Interviewer: What surface of the target does this minibinder cover?

Designer: A mostly helical face of a retrotransposon gag domain-containing protein from Bdelloidea, where hydrophobic side chains lie among polar and charged ones. The structures and binding outcomes are all predictions, with no measured affinities behind them.

Interviewer: The target sequence is: MQEMEMNSMEIRQLHLSRKEVMKKISELSGESNETDIDEWLFGLNNLFSLMKLKDETKILEIMSKLTGPALRWYQENLRSFINWNDAEKALRDRFKEFRSD

The starting binder is: MKKKKEKKLTEEEREFLMKAVDEAAEILEDAEEKGEPPPEKYEEIKKKVKELAKKKNNSKILELFERNVKLNRKVLKELQQ

Predicted structure:
């Protein structure tokens, strides 16, 4: 059966699951360059899509998984993000892998 | 340096992979609820993901797919309570 528009009860129940689901995503601190930002964002976007979050909610919800320097940087730039794509690009650029090849 | 160089997914490939995860999780949950084995459609999706992983010389792509299918299934079960 195709997923239909969610009613208010489904939205409230999904919200409760959202907190539990977000716990399954590892935290990003920015203190180490070991995180593959592309893989981290893939998992995050997958869960955002499953929870049917709107861009405004995605931009705010990600902060629950940011700590330390990453959270501070994100908060300093938060007002510059018009949509989730802006935030994603900024995150990829900020935490891209350093290579010494 | 094919031995160590893993290629990044393009935006289109990430979208494909995310949709593949979503479909696979729903298919597997539906089959489990009916007490049926994974249907052929799941194997078709998995084959396409394997082909993508080979194309990008990046075995982590299949691991990412499988990990996120498992995660999605857990979420789907929680929503059904």
């Amino acid at each position: 059966m195709q997923e239909m528009e969610m009613n208010s009860m489904e939205i409230r129940q999904l919200h409760l699951s959202r907190k539990e689901v977000m716990k399954k995503i590892s935290e990003l601190s920015g203190e180490s360059n070991e995180t593959d930002i592309d893989e981290w964002l893939f998992g995050l976007n997958n869960l955002f899509s499953l929870m049917k979050l709107k861009d405004e909610t995605k931009i705010l919800e990600i902060m629950s998984k940011l700590t330390g320097p990453a959270l501070r940087w994100y908060q300093e730039n938060l007002r510059s993000f018009i949509n989730w794509n802006d935030a994603e690009k900024a995150l990829r650029d900020r935490f891209k892998e350093f290579r010494s090849d | 340096m094919k031995k160590k160089k893993e290629k990044k997914l393009t935006e289109e490939e990430r979208e494909f992979l995310m949709k593949a995860v979503d479909e696979a999780a729903e298919i597997l949950e539906d089959a489990e609820e009916k007490g049926e084995p994974p249907p052929e459609k799941y194997e078709e999706i998995k084959k396409k993901v394997k082909e993508l992983a080979k194309k990008k010389n990046n075995s982590k792509i299949l691991e990412l797919f499988e990990r996120n299918v498992k995660l999605n299934r857990k979420v789907l079960k929680e929503l059904q309570q």

How do they meet?

Designer: Through the binder's first and third helices. Its Leu17, Met18, Val21, Leu64 and Asn68 gather around target Phe42, while its Leu71, Asn72 and Val75 cover target Val21, Lys24, Leu47 and Leu50. Each variant is compared with the parent sequence, meaning the best design so far.

Interviewer: What does K74E do, in the third helix?

Designer: It is predicted to bind far better and becomes the parent sequence. Binder Lys74 only grazes target Lys24, another positive side chain. Glu74 rests against that lysine and forms a salt bridge, so complementary charge probably explains the gain.

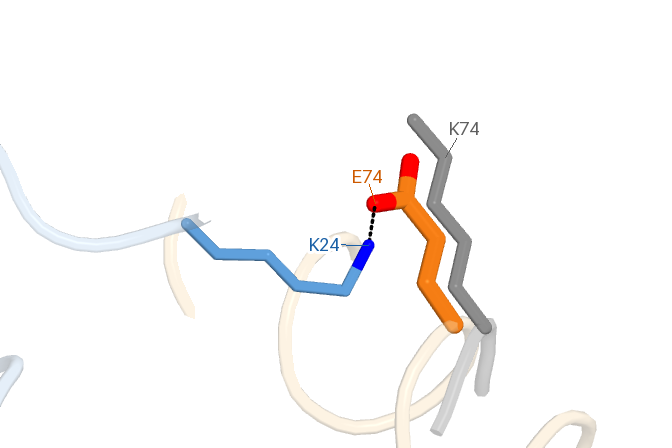
K74E beside target Lys24, with the old side chain gray, the new one orange and target residues blue. In every panel, a dashed line is a polar contact in that particular model; only those that persist from model to model count as bonds in the text.

Interviewer: And K8E+E74W?

Designer: That variant is predicted to bind worse. Binder Trp74 lies against target Glu20, Val21 and Lys24, but the salt bridge goes, as does binder Val75's contact with Lys24. In a binder loop, Lys8 sits near target Arg99, whereas Glu8 brushes target Lys96. The lost bridge is a plausible cause, though two mutations change together.

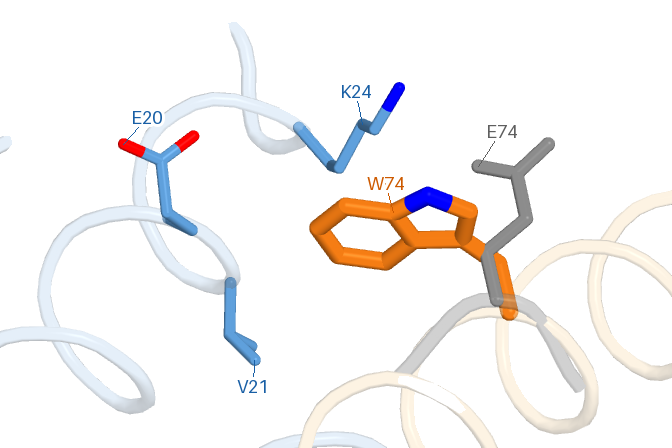
E74W with target Glu20, Val21 and Lys24.

Interviewer: How about V21L+N68Q+N72S+V75I, across both helices?

Designer: Predicted binding is far worse, and no reliable pose emerges. In the parent sequence, Val21 and Asn68 touch target Phe42, while Asn72 and Val75 touch target Leu50. Each mutation looks mild, but enlarging three interface side chains and shrinking another may spoil the fit.

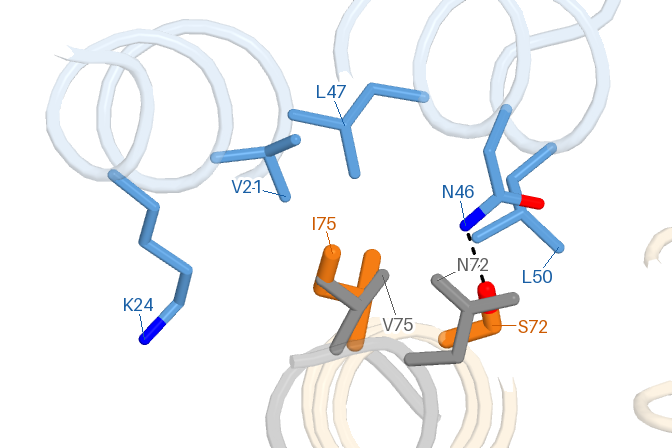
V75I and N72S with target Val21, Lys24, Asn46, Leu47 and Leu50.

Interviewer: What about V21T, in the first helix?

Designer: It is predicted to bind worse. Binder Val21 packs against target Phe42, but Thr21 only skims Phe42 and Asn46, and binder Met18 loses its Phe42 contact too. Threonine has nearly valine's shape, with a hydroxyl replacing a methyl, which suggests this spot needs a nonpolar surface.

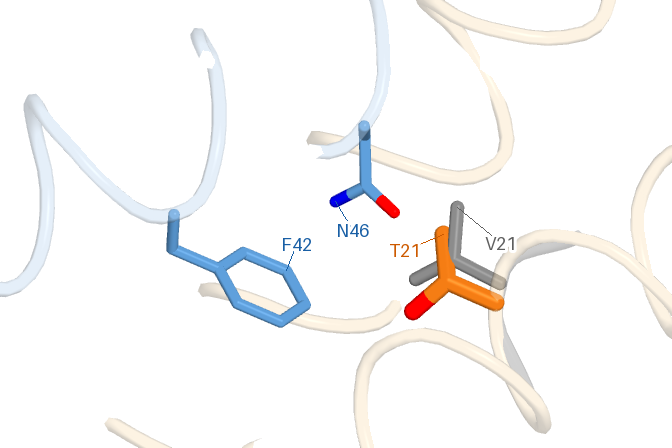
V21T near target Phe42 and Asn46.

Interviewer: What happens with N68K+E78K, both in the third helix?

Designer: The pair is expected to bind far worse, with no dependable placement on the target. Binder Asn68 normally touches target Phe42, and binder Glu78 pairs with target Lys24. The lysines could put a charge into a tightly packed patch and turn an attraction into repulsion.

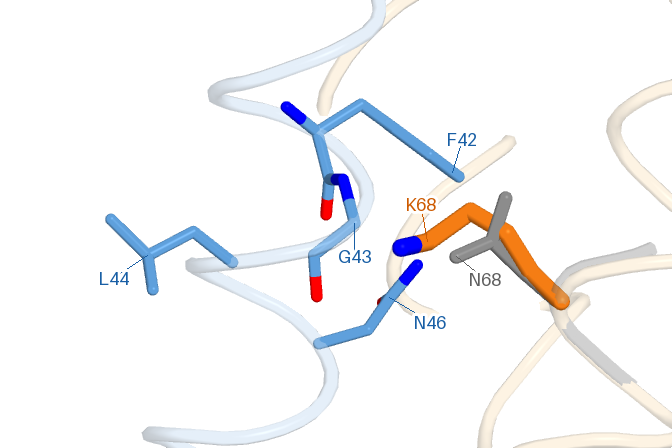
N68K laid onto the parent's pose, with target Phe42, Gly43, Leu44 and Asn46.

Interviewer: And N68Y+E74L?

Designer: This is also predicted to bind far worse, and its pose is uncertain. Leucine cannot keep binder Glu74's salt bridge to target Lys24, and tyrosine may be too bulky for Asn68's place beside target Phe42. Either could be responsible.

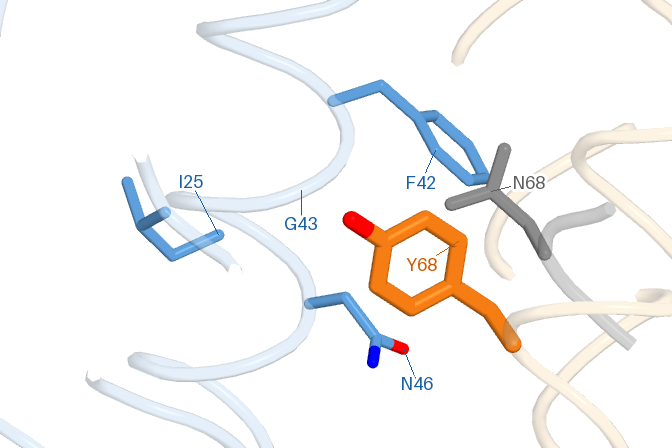
N68Y with target Ile25, Phe42, Gly43 and Asn46.

Interviewer: How does K8H+R14F+V21F+N72S fare?

Designer: Far worse in predicted binding, with no trustworthy new contacts to inspect. Replacing binder Lys8 and Arg14 removes positive charges near target Arg99 and Arg92. However, binder Phe21 might crowd target Phe42, and Ser72 might fall short of target Leu50. Their effects cannot be separated.

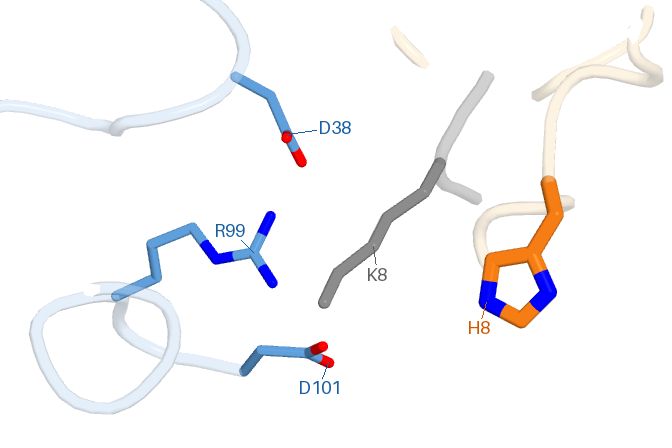
K8H superimposed on the parent's pose, with target Asp38, Arg99 and Asp101.

Interviewer: What does L64F do alone, in the third helix?

Designer: It is predicted to bind far worse. Binder Leu64 fits against target Glu39 and Phe42, while the variant finds no convincing pose. Both side chains are hydrophobic, so the larger, rigid ring is probably a poor match for the space.

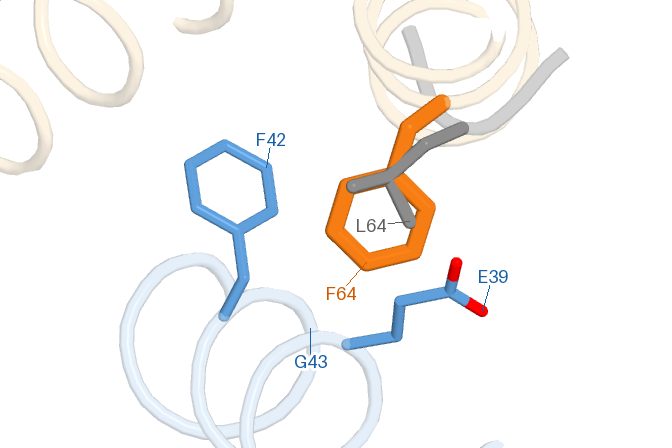
L64F beside target Glu39, Phe42 and Gly43.

Interviewer: And L71I, further along that helix?

Designer: This one is predicted to bind better and joins Glu74 in the parent sequence. Both leucine and isoleucine lean on target Lys24, so the contacts don't explain the gain. Branching closer to the backbone may simply fit more snugly.

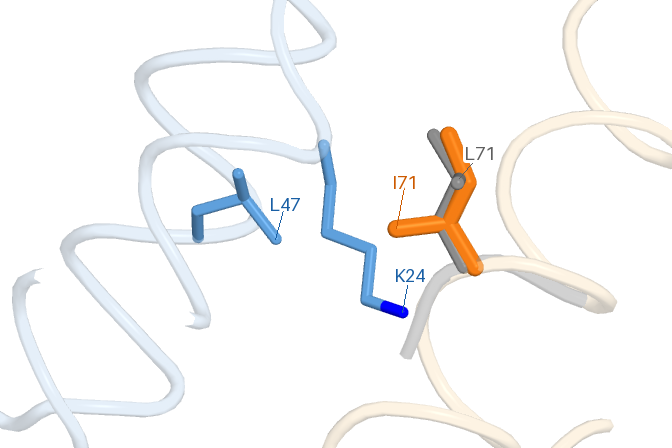
L71I with target Lys24 and Leu47.

Interviewer: What comes of K5W+E78W?

Designer: Binding is predicted to be far worse. Binder Lys5, in a loop, has no stable partner, and Trp5 only grazes target Asp36 and Glu39. Binder Trp78 trades the salt bridge with target Lys24 for contact with target Glu20, and binder Val75 loses Lys24 as well. Added aromatic surface apparently fails to compensate.

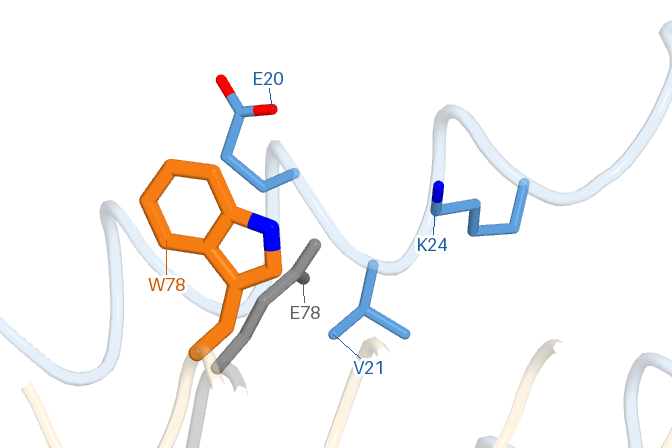
E78W with target Glu20, Val21 and Lys24.

Interviewer: And E78T by itself?

Designer: It too is predicted to bind far worse. Binder Thr78 makes no lasting contact, and the pose shifts. Binder Val21 and Leu76 gain contacts with target Asn46 and Leu50, respectively, but binder Asn72 loses its hydrogen bond to Asn46 and Val75 leaves target Lys24. This single mutation suggests that Glu78's salt bridge holds the helix in place.

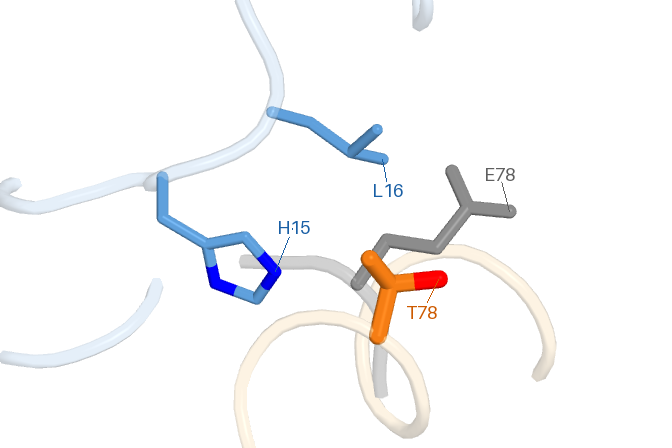
E78T with target His15 and Leu16, the old binder laid onto the new pose.

Interviewer: What about R67H+I71W, in the third helix?

Designer: The variant is modelled to bind far worse and cannot be placed reliably. Binder Arg67 forms a salt bridge with target Glu39, which a shorter, mostly neutral histidine is unlikely to keep. Tryptophan may also overfill Ile71's place against target Lys24.

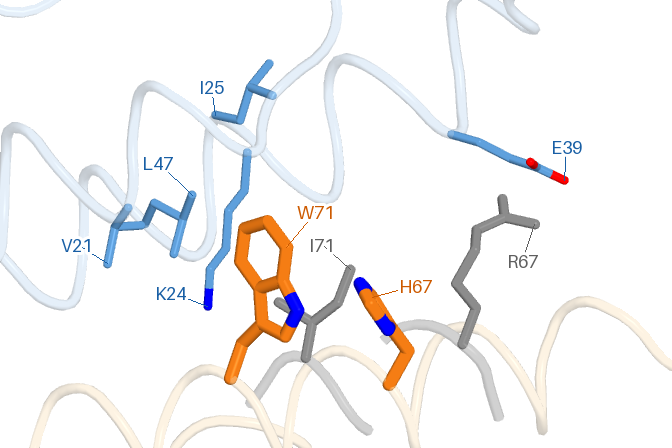
I71W and R67H with target Val21, Lys24, Ile25, Glu39 and Leu47.

Interviewer: How does N68Q do on its own?

Designer: Predicted binding is about the same, so the parent sequence keeps Asn68. Gln68 retains the contact with target Phe42 and reaches Asn46, while binder Leu76 picks up target Leu50. Meanwhile, binder Met18 loses Phe42 and Asn72 loses its hydrogen bond to target Asn46. The gains and losses may cancel.

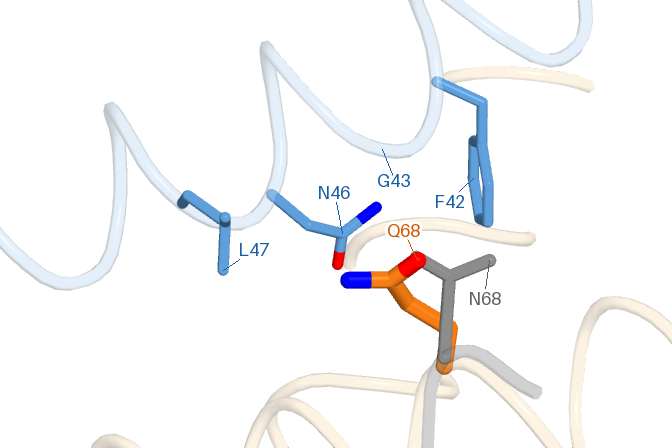
N68Q among target Phe42, Gly43, Asn46 and Leu47.

Interviewer: And E74M?

Designer: It is predicted to bind far worse. Binder Met74 still touches target Lys24 but cannot form a salt bridge, and binder Val75 loses its contact with that lysine. Methionine has roughly glutamate's reach, which points to charge as the useful property here.

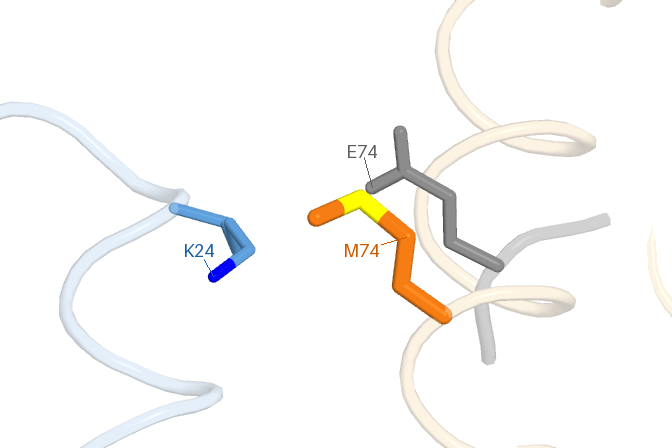
E74M next to target Lys24.

Interviewer: What do you see for K7Q+D22H?

Designer: Better predicted binding, and both mutations carry forward. In the first helix, binder Asp22 hardly reaches target Leu50, whereas His22 lies against Ser49 and Leu50 and hydrogen-bonds to target Asn46. Binder Asn68 gains a hydrogen bond to Asn46 too. Loop position 7 has no persistent contact either way, so His22 is the likelier contributor, though it is not tested alone.

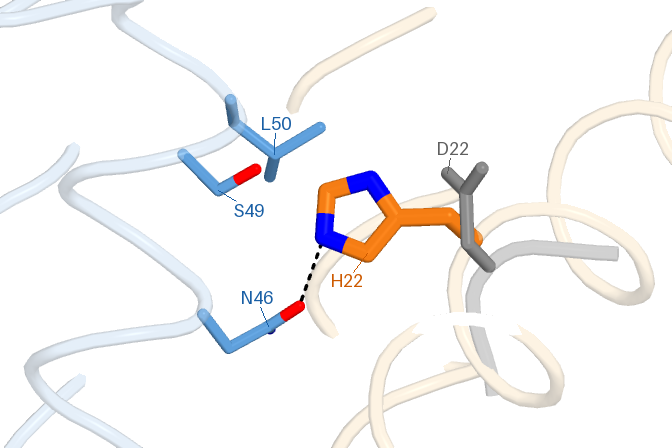
D22H with target Asn46, Ser49 and Leu50.

Interviewer: And Q80M, near the binder's C-terminus?

Designer: Predicted binding is essentially unchanged, and Gln80 stays. Neither side chain holds a contact with the target in this background, which probably explains the indifference.

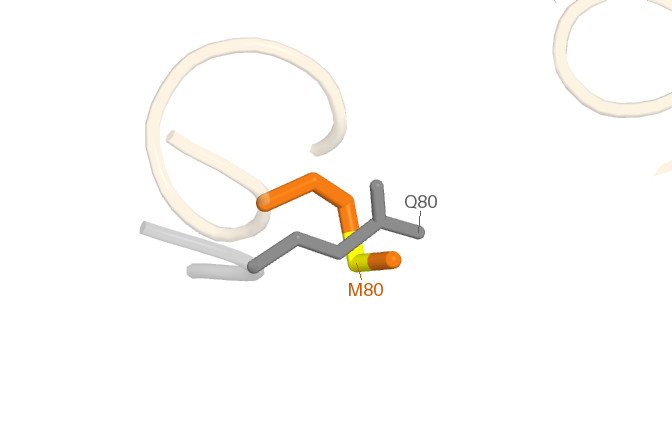
Q80M, with no target residue near enough to draw.

Interviewer: How about F16W+M18I+D30I+L79A?

Designer: Together they are predicted to bind better, and all enter the parent sequence. In the first helix, Ile18 keeps methionine's contacts with target Phe42, Asn45 and Asn46, while position 16 has no steady partner before or after. Ile30 reaches target Met9, which Asp30 does not. In the third helix, Leu79 brushes target Gln13 and Ser17, whereas Ala79 sits against target Arg12.

Elsewhere, binder Glu26 meets Met9, Glu29 forms a salt bridge with Arg12, and His22 adds a hydrogen bond to the backbone of target Asn46. The wider interface may explain the gain, but no single mutation can take the credit.

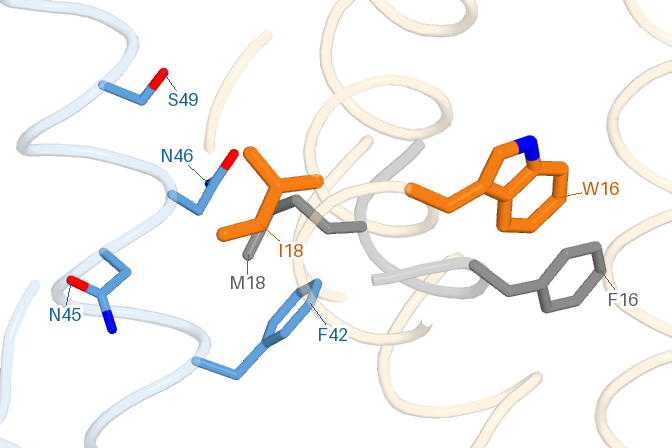
M18I and F16W with target Phe42, Asn45, Asn46 and Ser49.

Interviewer: What does R14Y+L64P+R67G+E78A do?

Designer: It is predicted to bind far worse, without a credible pose. It removes binder Arg67's and Glu78's salt bridges to target Glu39 and Lys24, and replaces Leu64 beside target Phe42 and Arg14 beside target Arg92. Proline and glycine may also destabilize the third helix.

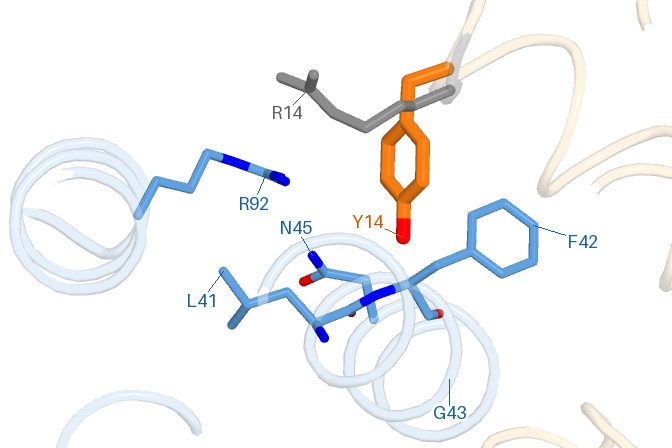
R14Y laid onto the parent's pose, with target Leu41, Phe42, Gly43, Asn45 and Arg92.

Interviewer: Which design comes out best overall?

Designer: The one carrying K7Q+F16W+M18I+D22H+D30I+L71I+K74E+L79A. It is predicted to bind far better than the start, with a confidently modelled interface.

Its sequence is: MKKKKEQKLTEEEREWLIKAVHEAAEILEIAEEKGEPPPEKYEEIKKKVKELAKKKNNSKILELFERNVKINREVLKEAQQ

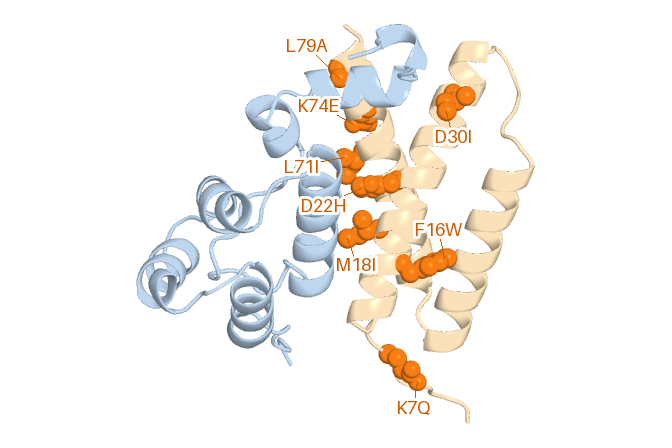
The whole final complex, with the target pale blue, the binder pale orange and side chains that differ from the start as orange spheres.

Interviewer: So what does this target want from a binder?

Designer: The predictions favor glutamates at binder positions 74 and 78, both paired with target Lys24, with Ile71 and Val75 packed alongside. Around target Phe42, they favor aliphatic side chains at binder positions 17, 18, 21 and 64, and an amide at 68. Binder His22, Asn68 and Asn72 supply hydrogen bonds to target Asn46, while binder Arg67 and Lys8 pair with target Glu39 and Asp38.

The best model also covers target Met9 with binder Ile30 and surrounds target Arg12 with binder Glu29, Glu33, Leu76, Ala79 and Gln80, though the individual value of those contacts is untested.

The predictions argue against giving up either glutamate at target Lys24, putting a hydroxyl at binder position 21, or placing an aromatic ring at 64. They favor matched charges around a closely fitted hydrophobic patch over extra bulk within it.